# Side-chain requirements for a minibinder against a HotDog domain

The target is a HotDog ACOT-type domain-containing protein from a Marinimicrobia bacterium. Its binding site consists of an exposed strand, neighbouring loops and helical surfaces on either side.

Target sequence: MSKKTVKDTQVIMHELVLPNDTNLLGNVLGGRVMHLMDMCAAMSAYKHARSAVVTASVDQLDFLAPAKMGDIMILKSSVNFTGGSSMEVGVRIESENPKTGNTRHTVSAYLTFVSLNENGKPQKISDVNPETEIEHTRFSAGRERYNQRRDRIKRSKNN

Starting minibinder, 88 residues: MRLRFLLFFNENGDLVVEIEDPDGEIRVKLVITEDENGDYELTPVNGPGVKSITVTYPDGSTQVFSVKELAKEFQPIFPRMRPYRRLR

In silico complex, binder last:
Amino acid sequence: MSKKTVKDTQVIMHELVLPNDTNLLGNVLGGRVMHLMDMCAAMSAYKHARSAVVTASVDQLDFLAPAKMGDIMILKSSVNFTGGSSMEVGVRIESENPKTGNTRHTVSAYLTFVSLNENGKPQKISDVNPETEIEHTRFSAGRERYNQRRDRIKRSKNN
Amino acid sequence: MRLRFLLFFNENGDLVVEIEDPDGEIRVKLVITEDENGDYELTPVNGPGVKSITVTYPDGSTQVFSVKELAKEFQPIFPRMRPYRRLR
Repeated sequence: MSKKTVKDTQVIMHELVLPNDTNLLGNVLGGRVMHLMDMCAAMSAYKHARSAVVTASVDQLDFLAPAKMGDIMILKSSVNFTGGSSMEVGVRIESENPKTGNTRHTVSAYLTFVSLNENGKPQKISDVNPETEIEHTRFSAGRERYNQRRDRIKRSKNN
Repeated sequence: MRLRFLLFFNENGDLVVEIEDPDGEIRVKLVITEDENGDYELTPVNGPGVKSITVTYPDGSTQVFSVKELAKEFQPIFPRMRPYRRLR
């Protein structure tokens, strides 16, 4: 009944890289990045499902460039694709040098969240509705990744 | 030049980290377990032991992850990860 657009799920976070978030070389710790990534993506999933959600998988987590102490991390996420109870959320992280304004693509990932009912079981959610060409492309790619995850599980069971 | 991680639950319900090279080949497959002190560990499933993973970025900078420290790096998301069935 209620139609949910991709735009309705968009989340943007900004985080300053603090000294305690970095290793000895001044690069942000991977665990800090993963924490922020999951938080940002979970908010997109909440905006869509309006329910408790859990993280089922992290796919194609690509580390492309380090974020440095003093950088501003800019995290953007939105729902790409929905299954019956699941949502694939894409997350992109850029890091901005605060002195120059130059940005780098630091991380990309796809996370799968599942909506839970009050009993902790998966429940059905509304379909996400892409509107722009880019959103349709992400939806189609998300469907392909969804099928690949299902195929991976099936192969594991046959062992 | 990227290092790609996948985190998912296998058929036994174990939380698995797969690490792929740019060609899509699985270089490392590790199971995440919790020890008696509540600390998380990564252990190899089907391959030679791996002590560290180095990420080299296009600008030439590097970041090194030890296997022990990777467990701690992934720890923030473990409590939120659950095996489950999906509704269609």

The binder's first strand pairs with target V58, Q60 and L61, while its helix runs past target M34, D38 and T55. Below, residues belong to the binder unless assigned to the target. All structures and binding outcomes here come from computation, and none has been measured.

## Round 1: L6V/F8N/F9Y/P58A

L6V/F8N/F9Y/P58A is predicted to weaken binding relative to the starting design, which remains the running best. Of these positions, only first-strand F8 originally packs firmly, against target R152. Asparagine may be a poor substitute for that ring, but the variant has no reliable pose from which to judge.

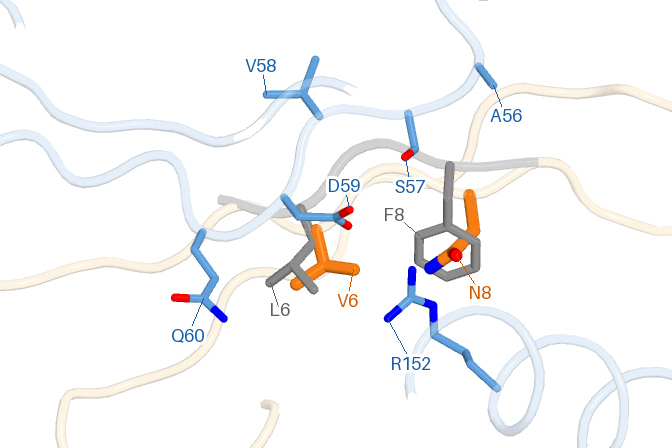
L6V/F8N overlaid on the earlier pose near target V58, D59, Q60 and R152, with old side chains gray, new ones orange and target residues blue. Throughout, dashed lines are the polar contacts of just the one model drawn; the text follows the consensus of the predictions, so the two can differ.

## Round 2: L6Y/N46K

L6Y/N46K is predicted to strengthen binding and becomes the running best. In the first strand, L6 only grazes the target, whereas tyrosine packs against target D59, Q60 and R152. A large ring with a polar tip plausibly suits this charged patch. Loop position 46 makes no lasting contact before or after, though its contribution cannot be separated.

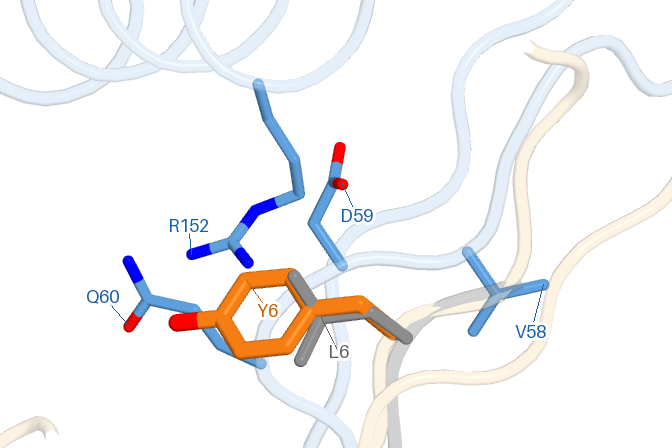
L6Y beside target V58, D59, Q60 and R152.

## Round 3: N12Q/Y84F

With N12Q/Y84F, predicted binding is essentially unchanged, and neither replacement is kept. Loop position 12 still only brushes the target's C-terminal tail. Helix position 84 packs on target V114 with either ring, suggesting that the hydroxyl is dispensable.

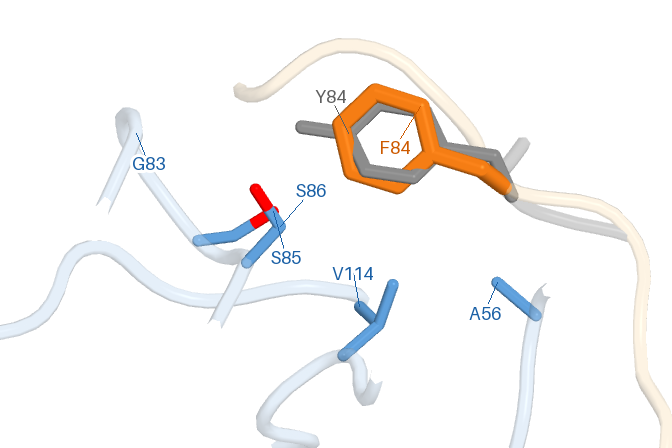
Y84F near target A56 and V114.

## Round 4: V28K/E73M/L87A

V28K/E73M/L87A is predicted to weaken binding and is discarded. In the helix, E73 hydrogen-bonds to the backbone of target G30 and G31; methionine instead lies against target M34 and D38 in a shifted pose. Alanine at 87 gives up leucine's hydrophobic packing on target L116 and P122, while strand position 28 stays clear of the target. Either the shift or the lost packing could be responsible.

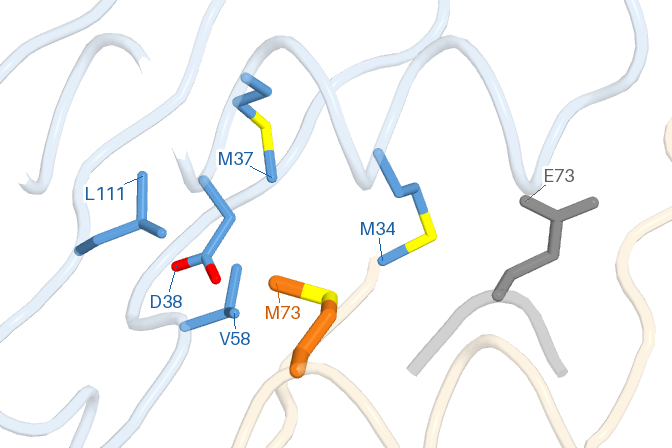
E73M near target M34 and D38, with the old binder overlaid on the new pose.

## Round 5: N12D/P76H

Predicted binding strengthens with N12D/P76H, the new running best. Helix position 76 trades proline's contact with target G31 for histidine packing on target H35, and Y84 gains target V54. D12 only skims target K157, although their charges are complementary. Either replacement could supply the benefit.

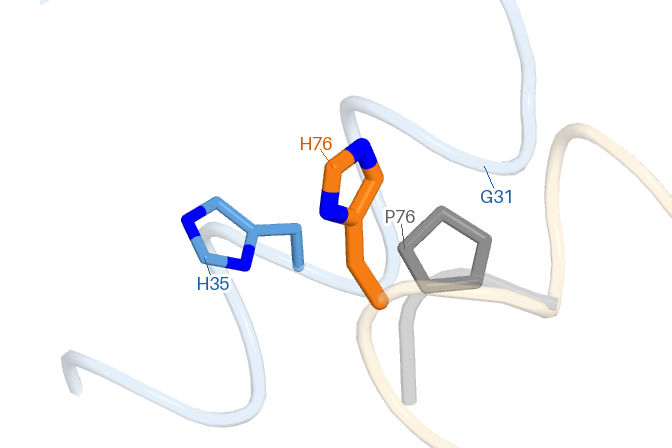
P76H beside target G31 and H35.

## Round 6: L7M/E11F/M81W

L7M/E11F/M81W is predicted to weaken binding greatly, so the running best stands. M7 keeps the strand pairing with target V58, and W81 spreads from the helix across target T55 to V58. Loop residue 11, however, moves from target I153 and K154 to target S156 and K157. F8 loses target I153 and S156, and E20 loses its salt bridge to target R152. The added bulk may unsettle the fit against this target helix.

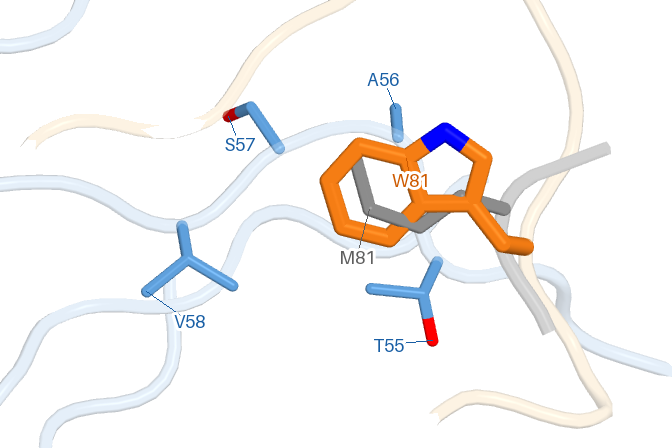
M81W against target T55, A56, S57 and V58.

## Round 7: F5G/Y6E

A large predicted weakening follows F5G/Y6E, which is rejected. Glycine preserves the backbone hydrogen bonds but removes F5's packing on target L61 and F63. E6 forms a salt bridge to target R152, yet sits near the like charge of target D59, and E18 and E20 lose their own bridges to that arginine. Strand pairing alone appears insufficient.

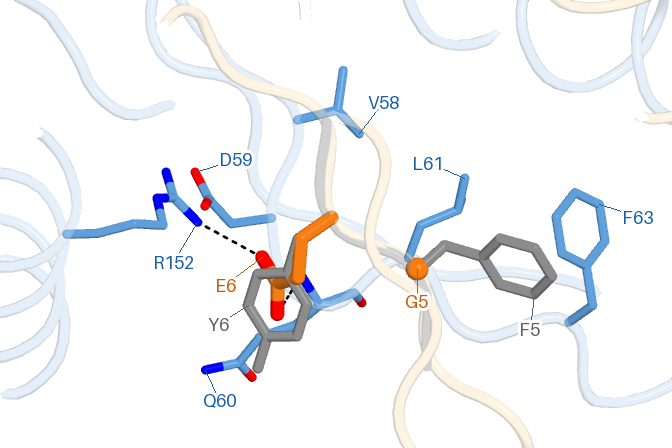
F5G/Y6E near target D59, Q60, L61, F63 and R152.

## Round 8: H76L/R80H

H76L/R80H is predicted to weaken binding sharply and is dropped. In the helix, L76 loses the contact with target H35. H80 hydrogen-bonds to target D38 but lacks arginine's salt bridge, probably because histidine is shorter and mostly uncharged. The bridge from E20 to target R152 also disappears.

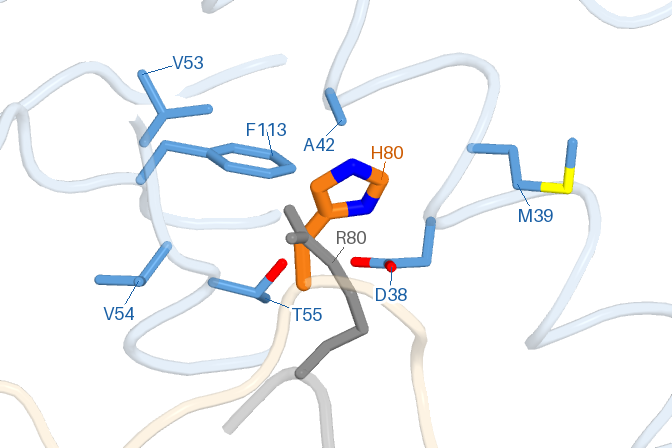
R80H near target D38, A42 and T55.

## Round 9: D14E/V55I/P58L/E73M

D14E/V55I/P58L/E73M is predicted to strengthen binding, and all are carried forward. Strand residue I55 packs on target F63, which valine hardly reaches. Loop residue L58 packs on target L64 and forms a backbone hydrogen bond with it, plausibly using the amide hydrogen that proline lacks. M73 gives up glutamate's hydrogen bonds and packs on target G30 and F63, unlike in round 4, so its role seems to depend on context. Strand position 14 remains outside the interface.

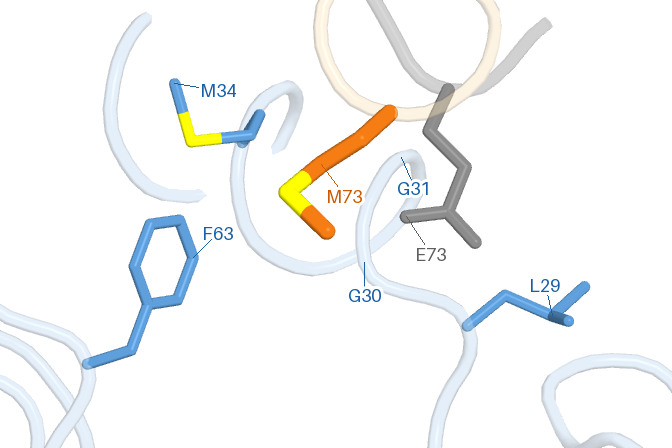
E73M near target G30, G31 and F63.

## Round 10: Q63E/Q75S/I77L

Q63E/Q75S/I77L is also predicted to strengthen binding, making it the running best. Helix residue L77 keeps isoleucine's contact with target D38 and adds target M34, perhaps because leucine's branching fits better there. Strand position 63 remains marginal near target N23 and N27, and position 75 has no stable contact. L77 is thus the likeliest contributor, though it is not tested alone.

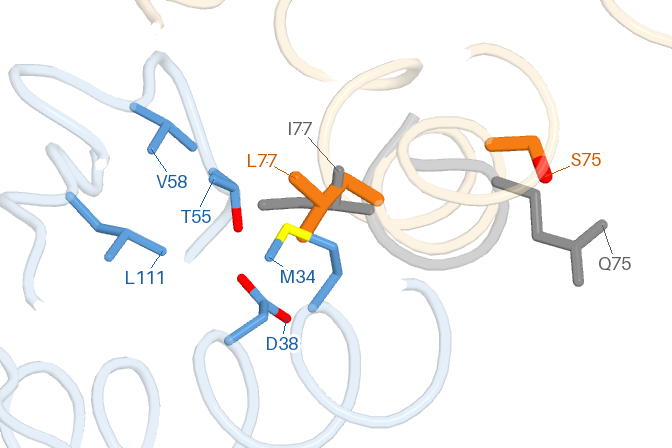
I77L and Q75S, with target M34, D38 and T55.

## Round 11: L7M/M81L

Binding is predicted to weaken with L7M/M81L, and the pair is set aside. Strand position 7 and helix position 81 keep their respective partners, target V58 and T55. L87 loses its packing on target P122, but the local contacts offer no clear explanation.

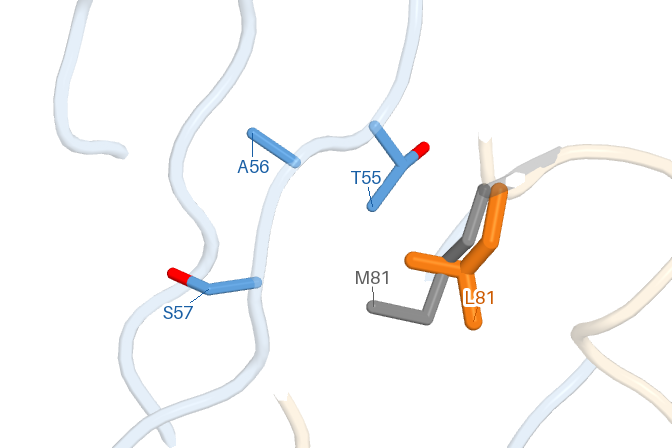
M81L beside target T55, A56 and S57.

## Round 12: R4K/Y40F/M81L

R4K/Y40F/M81L is predicted to weaken binding, leaving the running best in place. First-strand K4 still packs on target Q60 but loses arginine's salt bridge to target D62, and R2 loses target L64. Strand position 40 lies outside the interface, and L81 retains target T55. The lost bridge is only one candidate cause, since M81L also appears in round 11.

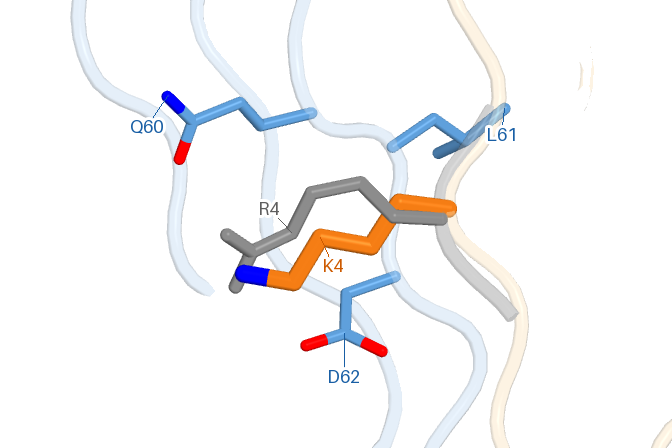
R4K beside target Q60, L61 and D62.

## Round 13: R4S/F9Y/N10S/D12Q

R4S/F9Y/N10S/D12Q makes no appreciable difference to predicted binding and is not adopted. S4 substitutes a hydrogen bond for the salt bridge to target D62, suggesting that a positive charge is optional here. Strand positions 9 and 10 remain peripheral, and Q12 loosens the contact with target K157.

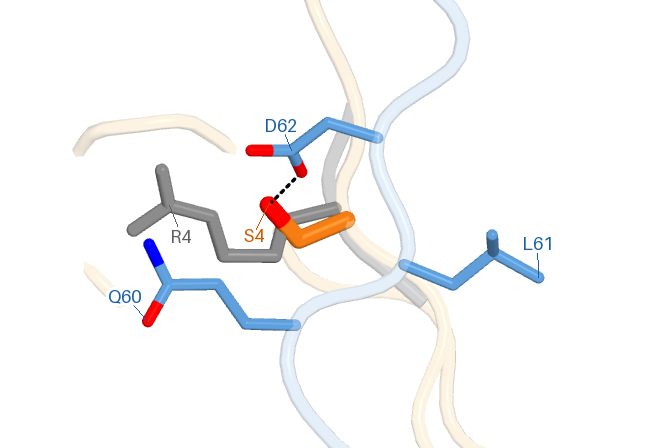
R4S beside target Q60, L61 and D62.

## Round 14: I55V/L58P

I55V/L58P, which restores two starting residues, is predicted to weaken binding and is not retained. V55 scarcely reaches target F63, while P58 packs on target L64 but loses the backbone hydrogen bond. This reversal supports I55 and L58 as a pair, without distinguishing between them.

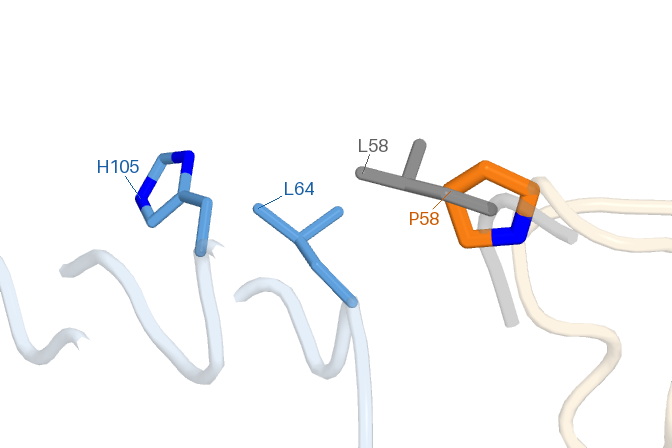
L58P near target L64 and H105.

## Round 15: R4K/F9I/M81L

R4K/F9I/M81L is predicted to weaken binding substantially and is rejected. K4 keeps the salt bridge to target D62 this time, I9 remains peripheral, and L81 still touches target T55, so the replaced positions explain little. Elsewhere, E11 loses target I153 and E20 loses its bridge to target R152.

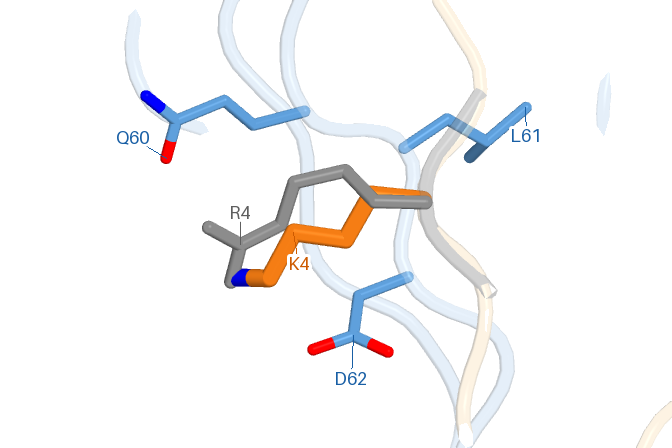
R4K with target Q60, L61 and D62.

## The best design and what the target favors

The best design comes from round 10 and carries L6Y/N12D/D14E/N46K/V55I/P58L/Q63E/E73M/Q75S/P76H/I77L. It has a confidently modelled interface and is predicted to bind far more strongly than the start.

Final sequence: MRLRFYLFFNEDGELVVEIEDPDGEIRVKLVITEDENGDYELTPVKGPGVKSITITYLDGSTEVFSVKELAKMFSHLFPRMRPYRRLR

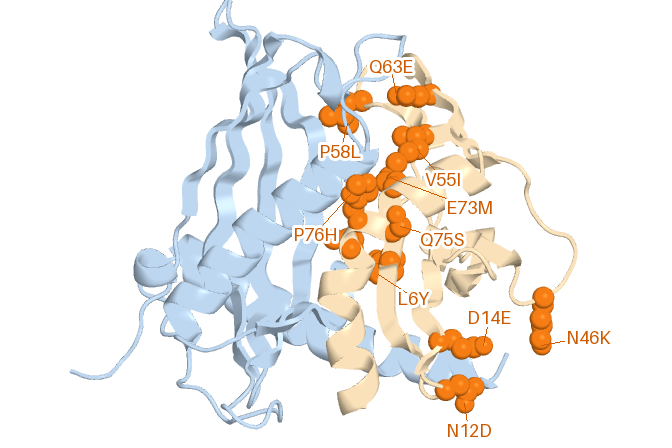
The final complex, with the target pale blue, the binder pale orange and side chains that differ from the start as orange spheres.

The predictions favor a first strand paired with target V58, Q60 and L61, carrying F5 against target L61 and F63 and Y6 across target D59, Q60 and R152. F8 and the acidic E18 and E20 also engage target R152, and the E20 bridge is lost in every strongly weakened variant. Around target F63 and L64, they favor hydrophobic packing from I55, Y57 and M73, with leucine at 58 allowing a backbone hydrogen bond.

Along the helix, the favored arrangement places F74 and L77 on target M34, a positively charged R80 at target D38, an aromatic ring at 84 on target V114, and L87 on target L116 and P122. Position 4 appears to tolerate a small polar residue.

The predictions disfavor removing the rings at 5 and 6, pairing leucine at 76 with histidine at 80, and returning to V55 with P58. Every variant replacing M81 is also predicted to bind more weakly, so methionine is the safer choice there, although its effect is never isolated.